# Designing a nanobody against a bacterial nucleotidyltransferase domain protein

The target is a bacterial polymerase beta nucleotidyltransferase domain-containing protein.

Target sequence: MKNGIENRNILLKALKEVMEGEEGVLFAYLYGSYAYGVVHSESDIDVAVYLDPSDMKEYLKKEKKILSALIDKIHTDRIDLRILNVLPLLLQHHVLKEGIPILIKDEQGRIDFETRVMNRFFELKPYLDEYREMLFLRIKAGI

Starting nanobody, numbered sequentially along its chain: QVQLQESGGGLVQPGGSLRLSCAASGTTVSKVAMGWYRQAPGKERELVASIFSSGSTRYAESVEGRFTISRDNVKNTLYLQMNSLKPEDTAMYYCRDFVRRSWGQGTQVTVSS

Predicted structure:
Amino acid sequence: MKNGIENRNILLKALKEVMEGEEGVLFAYLYGSYAYGVVHSESDIDVAVYLDPSDMKEYLKKEKKILSALIDKIHTDRIDLRILNVLPLLLQHHVLKEGIPILIKDEQGRIDFETRVMNRFFELKPYLDEYREMLFLRIKAGI
Amino acid sequence: QVQLQESGGGLVQPGGSLRLSCAASGTTVSKVAMGWYRQAPGKERELVASIFSSGSTRYAESVEGRFTISRDNVKNTLYLQMNSLKPEDTAMYYCRDFVRRSWGQGTQVTVSS
Repeated sequence: MKNGIENRNILLKALKEVMEGEEGVLFAYLYGSYAYGVVHSESDIDVAVYLDPSDMKEYLKKEKKILSALIDKIHTDRIDLRILNVLPLLLQHHVLKEGIPILIKDEQGRIDFETRVMNRFFELKPYLDEYREMLFLRIKAGI
Repeated sequence: QVQLQESGGGLVQPGGSLRLSCAASGTTVSKVAMGWYRQAPGKERELVASIFSSGSTRYAESVEGRFTISRDNVKNTLYLQMNSLKPEDTAMYYCRDFVRRSWGQGTQVTVSS
């Protein structure tokens, strides 16, 4: 436990240094097993970045550049980098709920984004809860 | 578009040596992080050696001291020197650019008496 916390803090510092050097990164999160889970040799470092709004072509270009910088800084191929701007809503919500901030250059933009994601998730949640309940009833019935 | 072509595999006796090559196009081996993976029958692919853009290298514990990753910037080629080969090193070997993540067809290494 204690060594895991120290390793996470060392990782967060390295991630922050990379993100500070990348133009257009507004804020970023560490999530998944390296944030709060159990880490093993097959675990990926899950990182989500929010970029200056642009088109998908530019997002993919920046993703490759940032991923290359992360790999070179951390010396691992086990990095899963995601562009938060274009993730599905449920994954955006997961990152915001479970993630640890790496870097926040635009605090108001982060608050606006989080508010927007949480509002959209709240609108969707009753339908997700209904679907899950119907699935559970089918499992109990043996279908 | 990245293309990687592995070569240099073959049949070798235990204790022998082989040098694998990975000819690259669409990427510059001196400027990107790359590695060698292997996959034995019925097992998952595993990373055995890495070289980063700085020139720093890392090795899986099972091959450290026996394998050496290197590159030739003029030929744009990645190498894996494999010494003191053991039967458990038998696998299909692949090179990979860590950012672009494409795979080649691989080259077979078989270590057998």

All structures and outcomes here are computed predictions, and none has been tested in the laboratory.

## The binder's loops around target I71 and H75

Q: What happens when the binder receives S56->D in CDR2 and F98->R in CDR3?

A: The variant is predicted to bind worse than the start. Binder F98 originally rests against target I71 and D77, while S56 grazes target H75. The variant cannot be placed reliably, so its contacts are unknown. Arginine might seem a good partner for the target's aspartate, but it sacrifices a ring suited to the isoleucine.

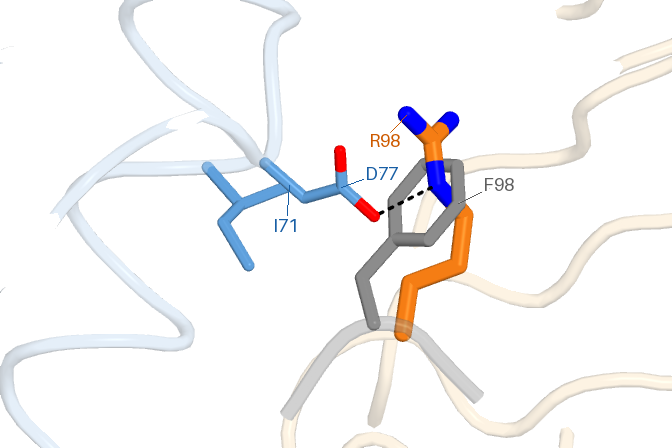
F98->R beside target I71 and D77, with the old side chain gray, the new one orange and target residues blue. The close-ups each come from a single predicted structure, whose polar contacts are dashed; the text goes by what most predictions agree on, which may be fewer bonds.

Q: How does the CDR2 pair F52->Y and R58->N fare?

A: It comes out far behind the start in the prediction. Binder F52 lies against target I71 and H75, and binder R58 leans on that histidine and hydrogen-bonds to its backbone. No dependable pose emerges after the edits. Asparagine may be too short to replace arginine, or the tyrosine hydroxyl may fit poorly.

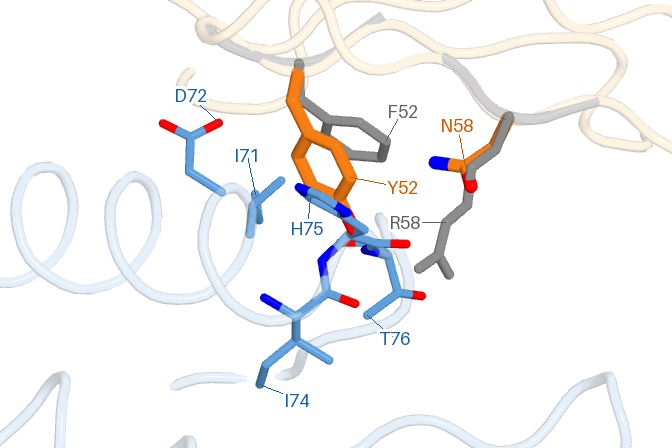
F52->Y and R58->N laid onto the earlier pose, with target I71, D72, I74, H75 and T76.

Q: What about A33->D in CDR1 with F98->I?

A: The pair is expected to reduce affinity greatly, and the new binding geometry is uncertain. Binder A33 lightly brushes target I71 and D72, so aspartate could bring like charges together. Isoleucine at binder position 98 stays hydrophobic but lacks the flat ring that covered target I71 and D77.

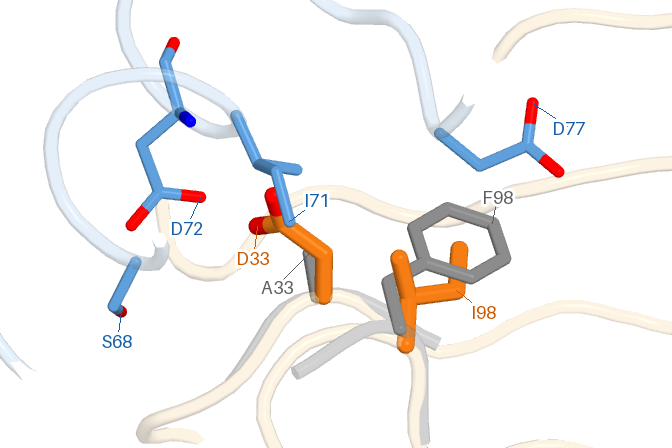
F98->I and A33->D overlaid on the earlier pose, with target S68, I71, D72 and D77.

Q: How does A33->T do alongside R58->N?

A: By the model, this variant is far less likely to bind than the start, and it finds no convincing placement. Threonine may crowd target I71 and D72 where alanine fitted, while asparagine may lose the hold on target H75. Either edit could be responsible.

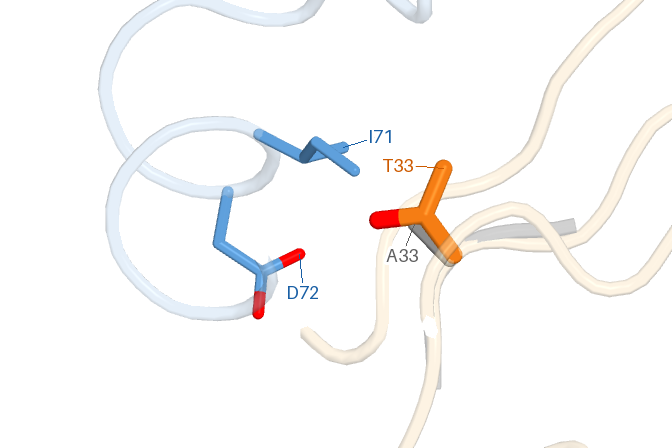
A33->T laid onto the earlier pose, near target I71 and D72.

Q: What follows from S54->T and R101->G?

A: The combination is predicted to be very damaging, so the start remains the best design so far. Binder S54 has no consistent target partner, whereas R101 hydrogen-bonds to the backbone of target I79. Glycine removes that side chain and may loosen CDR3, though there is no trustworthy pose to confirm this.

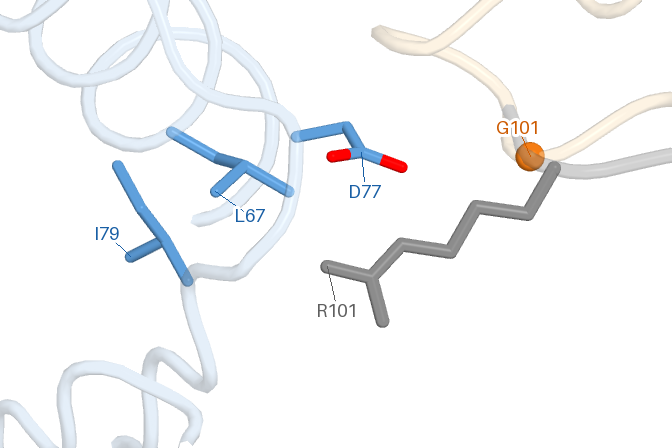
R101->G overlaid on the earlier pose, with target L67, D77 and I79.

## CDR2 against target D72 and H75

Q: What is the effect of S56->V with R58->K?

A: The variant is predicted to bind far better and becomes the best design so far, carrying both edits forward. Binder V56 sits against target H75, which serine only skimmed. Binder K58 keeps the hydrogen bond to that residue's backbone, though not arginine's packing. Valine's nonpolar surface plausibly suits the histidine ring, but the edits cannot be credited separately.

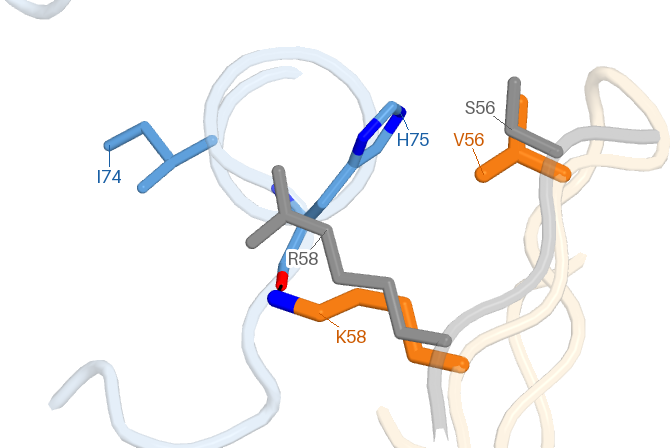
R58->K and S56->V beside target I74 and H75.

Q: On this new base, what do F52->N and R101->I do?

A: They are expected to reduce affinity sharply, leaving no reliable pose. Binder F52 had nestled against target I71, H75 and T76, a surface that small, polar asparagine would probably cover poorly. Isoleucine's side chain cannot supply the hydrogen bond from binder R101 to the backbone of target I79.

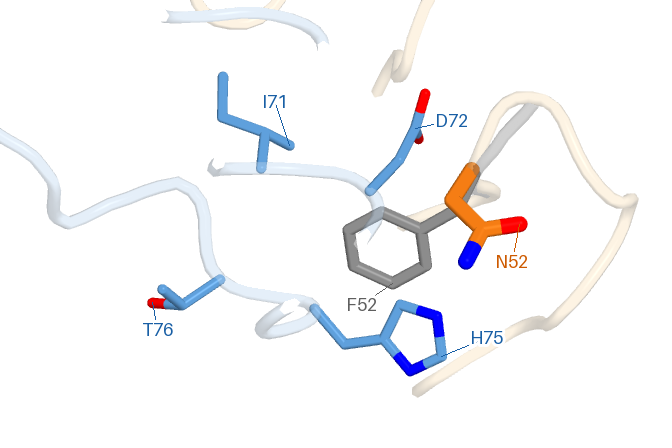
F52->N laid onto the earlier pose, among target I71, D72, H75 and T76.

Q: Where do S53->E and K58->T leave the design?

A: It comes out far behind in the prediction. The pose shifts, and although the backbone of binder E53 still bonds to target D72, serine's side-chain hydrogen bond gives way to a negative charge beside that aspartate. Binder T58 also loses lysine's link to target H75. Repulsion and shorter reach probably both matter.

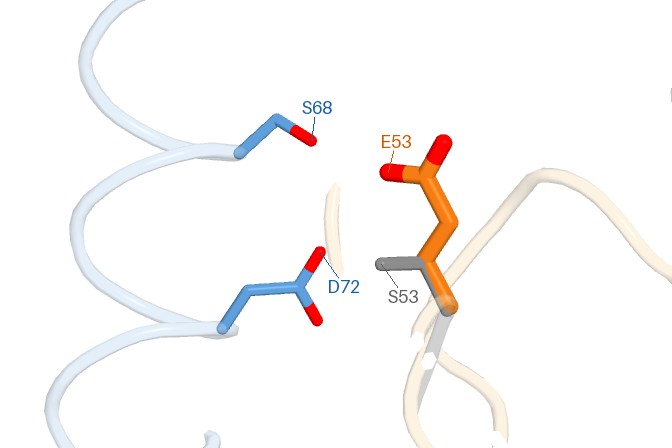
S53->E with target S68 and D72.

Q: How do S53->T and V56->Y compare with the best design so far?

A: They are expected to enhance affinity, and both are carried forward. Binder T53 preserves the backbone and side-chain hydrogen bonds to target D72 and adds packing against it, consistent with keeping a hydroxyl while gaining a methyl group. Binder Y56 lies against target H75 as valine did, perhaps offering the histidine a broader face.

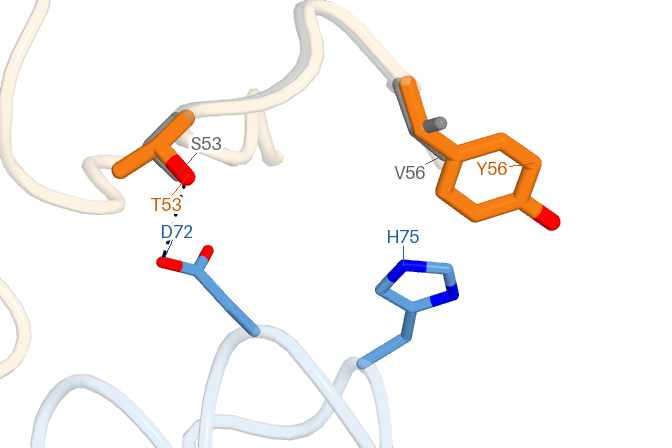
S53->T and V56->Y beside target D72 and H75.

## Binder positions 52 and 98, facing target I71

Q: What if T53->S is combined with F98->S?

A: The variant is predicted to bind far worse. Binder S53 retains its hydrogen bonding to target D72 but loses the packing. Binder S98 touches and hydrogen-bonds to target D77, and binder R96 gains a salt bridge there, yet position 98 no longer reaches target I71. The polar gains apparently cannot repay the lost packing.

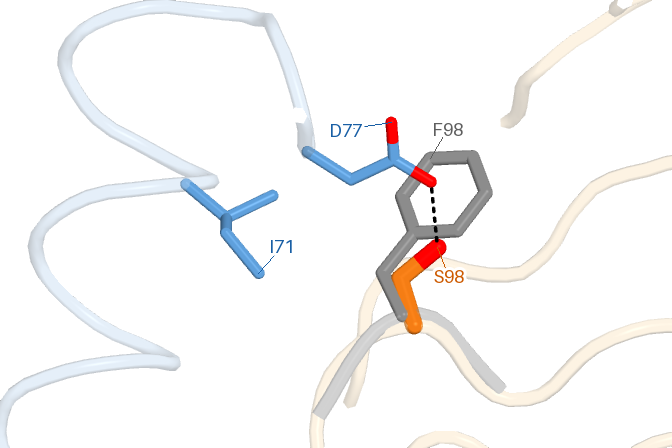
F98->S with target I71 and D77.

Q: What comes of Y56->Q with F98->N?

A: The pair is predicted to be strongly damaging. Binder Q56 trades packing for a hydrogen bond to target H75, and N98 contacts target D77 but leaves I71. Binder R96 again forms a salt bridge with target D77, while binder R101 loses the bond it makes to that residue's backbone in the best design so far. Amides seem poor substitutes for these rings.

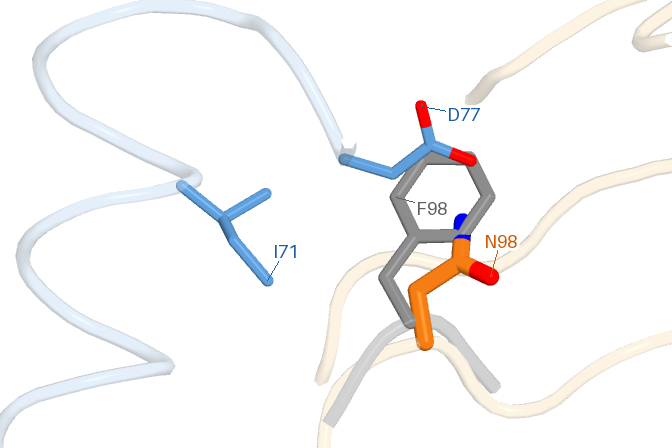
F98->N with target I71 and D77.

Q: How does F52->Y fare with Y56->S?

A: It is much less likely to bind, by the model. Binder Y52 stays against target I71 and H75 and adds a hydrogen bond to the histidine's backbone, but S56 hardly reaches that histidine. Elsewhere, binder R101 loses its bond to target D77, and binder R100 comes near the similarly positive target K64. These costs may outweigh the new bond.

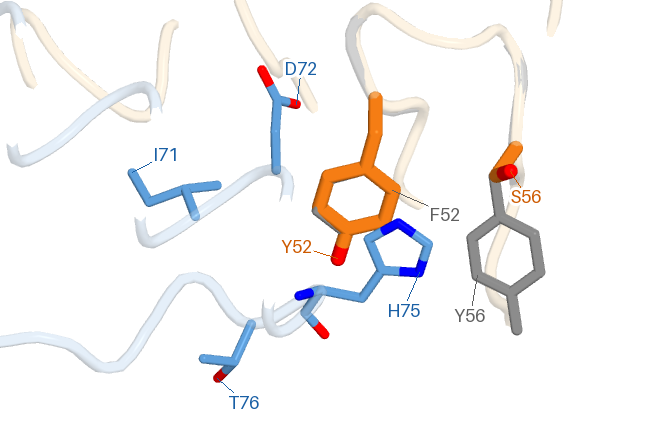
F52->Y and Y56->S with target I71, D72, H75 and T76.

Q: What happens with F52->H and F98->I?

A: The edits are expected to reduce affinity greatly, and the complex becomes too uncertain to read. Both binder phenylalanines had pressed against target I71. Histidine is more polar and isoleucine differently shaped, so the hydrophobic fit probably suffers.

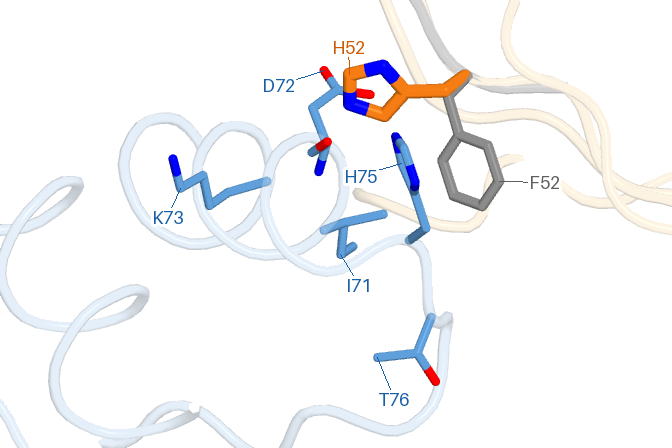
F52->H overlaid on the earlier pose, with target I71, D72, K73, H75 and T76.

Q: And with F52->Y and F98->Y?

A: This variant comes out far behind in the prediction. Both binder rings keep their packing partners, and Y52 gains a hydrogen bond to the backbone of target H75, so the contacts do not explain the result. One possibility is that partly burying the hydroxyls costs more than it returns.

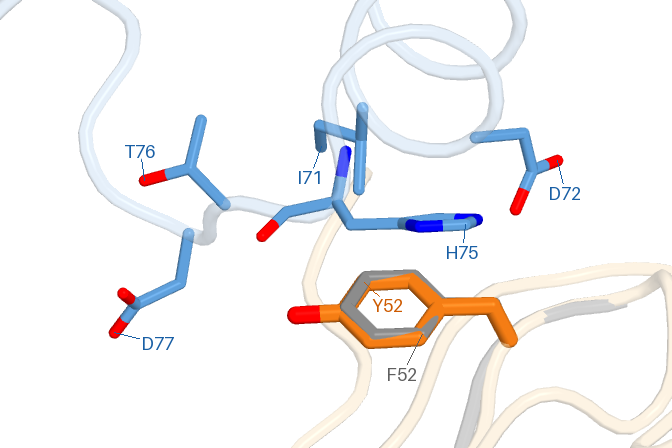
F52->Y among target I71, D72, H75, T76 and D77.

## Contacts from target D72 to I79

Q: What do T53->V and Y56->G do together?

A: The variant is predicted to bind much worse. Valine resembles threonine in shape, and binder V53 keeps its packing and backbone bond to target D72, but the hydroxyl's bond disappears. Binder G56 lets go of target H75, and binder R101 loses its bond to target D77. Any of these losses could contribute.

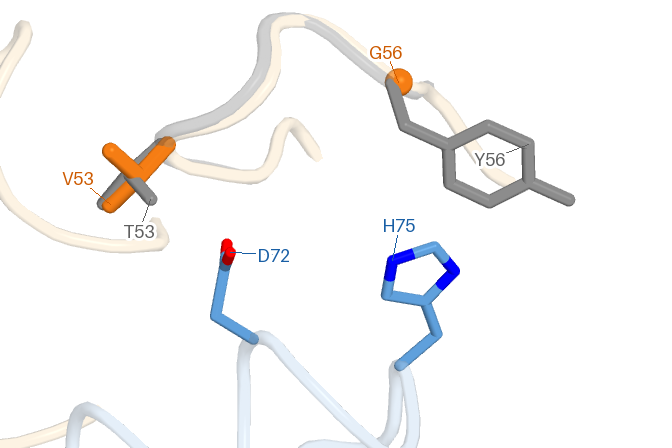
T53->V and Y56->G beside target D72 and H75.

Q: How does the design respond to A33->V and Y56->H?

A: The pair is predicted to be highly damaging, with no credible pose to inspect. Valine may be too bulky where binder A33 just meets target I71 and D72. Histidine keeps a ring at binder position 56 but offers target H75 less surface than tyrosine.

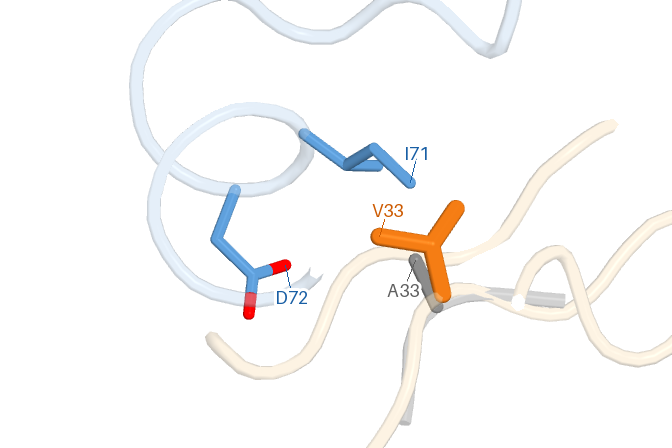
A33->V laid onto the earlier pose, near target I71 and D72.

Q: What is the outcome of K58->Q with R101->V?

A: By the model, the variant is far less likely to bind, and its placement is unresolved. Binder K58 had bonded to the backbone of target H75, and binder R101 to that of target D77 and I79. Long, positive side chains suit backbone carbonyls; glutamine is shorter and neutral, and valine's side chain cannot donate a hydrogen bond.

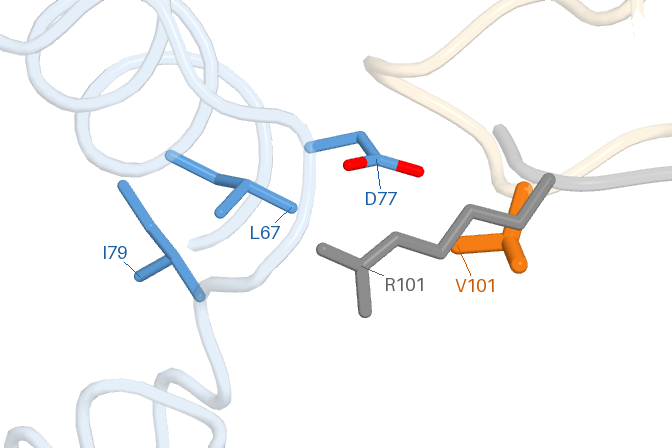
R101->V overlaid on the earlier pose, with target L67, D77 and I79.

## The whole interface

The best design overall carries S53->T, S56->Y (by way of valine) and R58->K. It is predicted to bind far better than the start, with a confidently modelled interface.

Final nanobody: QVQLQESGGGLVQPGGSLRLSCAASGTTVSKVAMGWYRQAPGKERELVASIFTSGYTKYAESVEGRFTISRDNVKNTLYLQMNSLKPEDTAMYYCRDFVRRSWGQGTQVTVSS

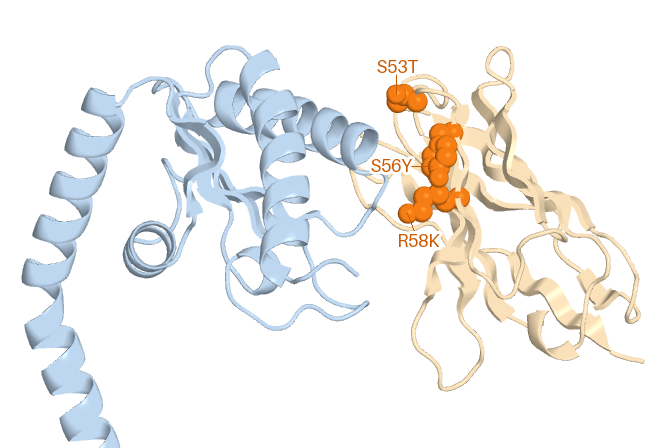
The final complex, with the target pale blue, the binder pale orange and side chains that differ from the start as orange spheres.

The predictions favor phenylalanine at binder positions 52 and 98, flanking target I71 and reaching target H75 and D77 respectively. In CDR2, they favor a small hydroxyl-bearing residue at 53, preferably threonine, for target D72, and a side chain at 56 that lies against target H75, such as tyrosine or valine. Long, positive hydrogen-bond donors, binder K58 and R101, suit the target backbone at H75, D77 and I79.

Binder Y37 hydrogen-bonds to target D77, binder V99 rests on target K64 and S68, and binder E44 sits near the like-charged target E42. These positions were never varied, so their preferences are unknown.

The predictions argue against acidic residues near target D72, anything larger than alanine at binder position 33, shorter neutral residues at 58 or 101, and trading ring packing for extra polar contacts. Even tyrosine in place of either phenylalanine appears only in variants that fall behind. Because every edit came paired with another, these preferences are inferences from the overall pattern.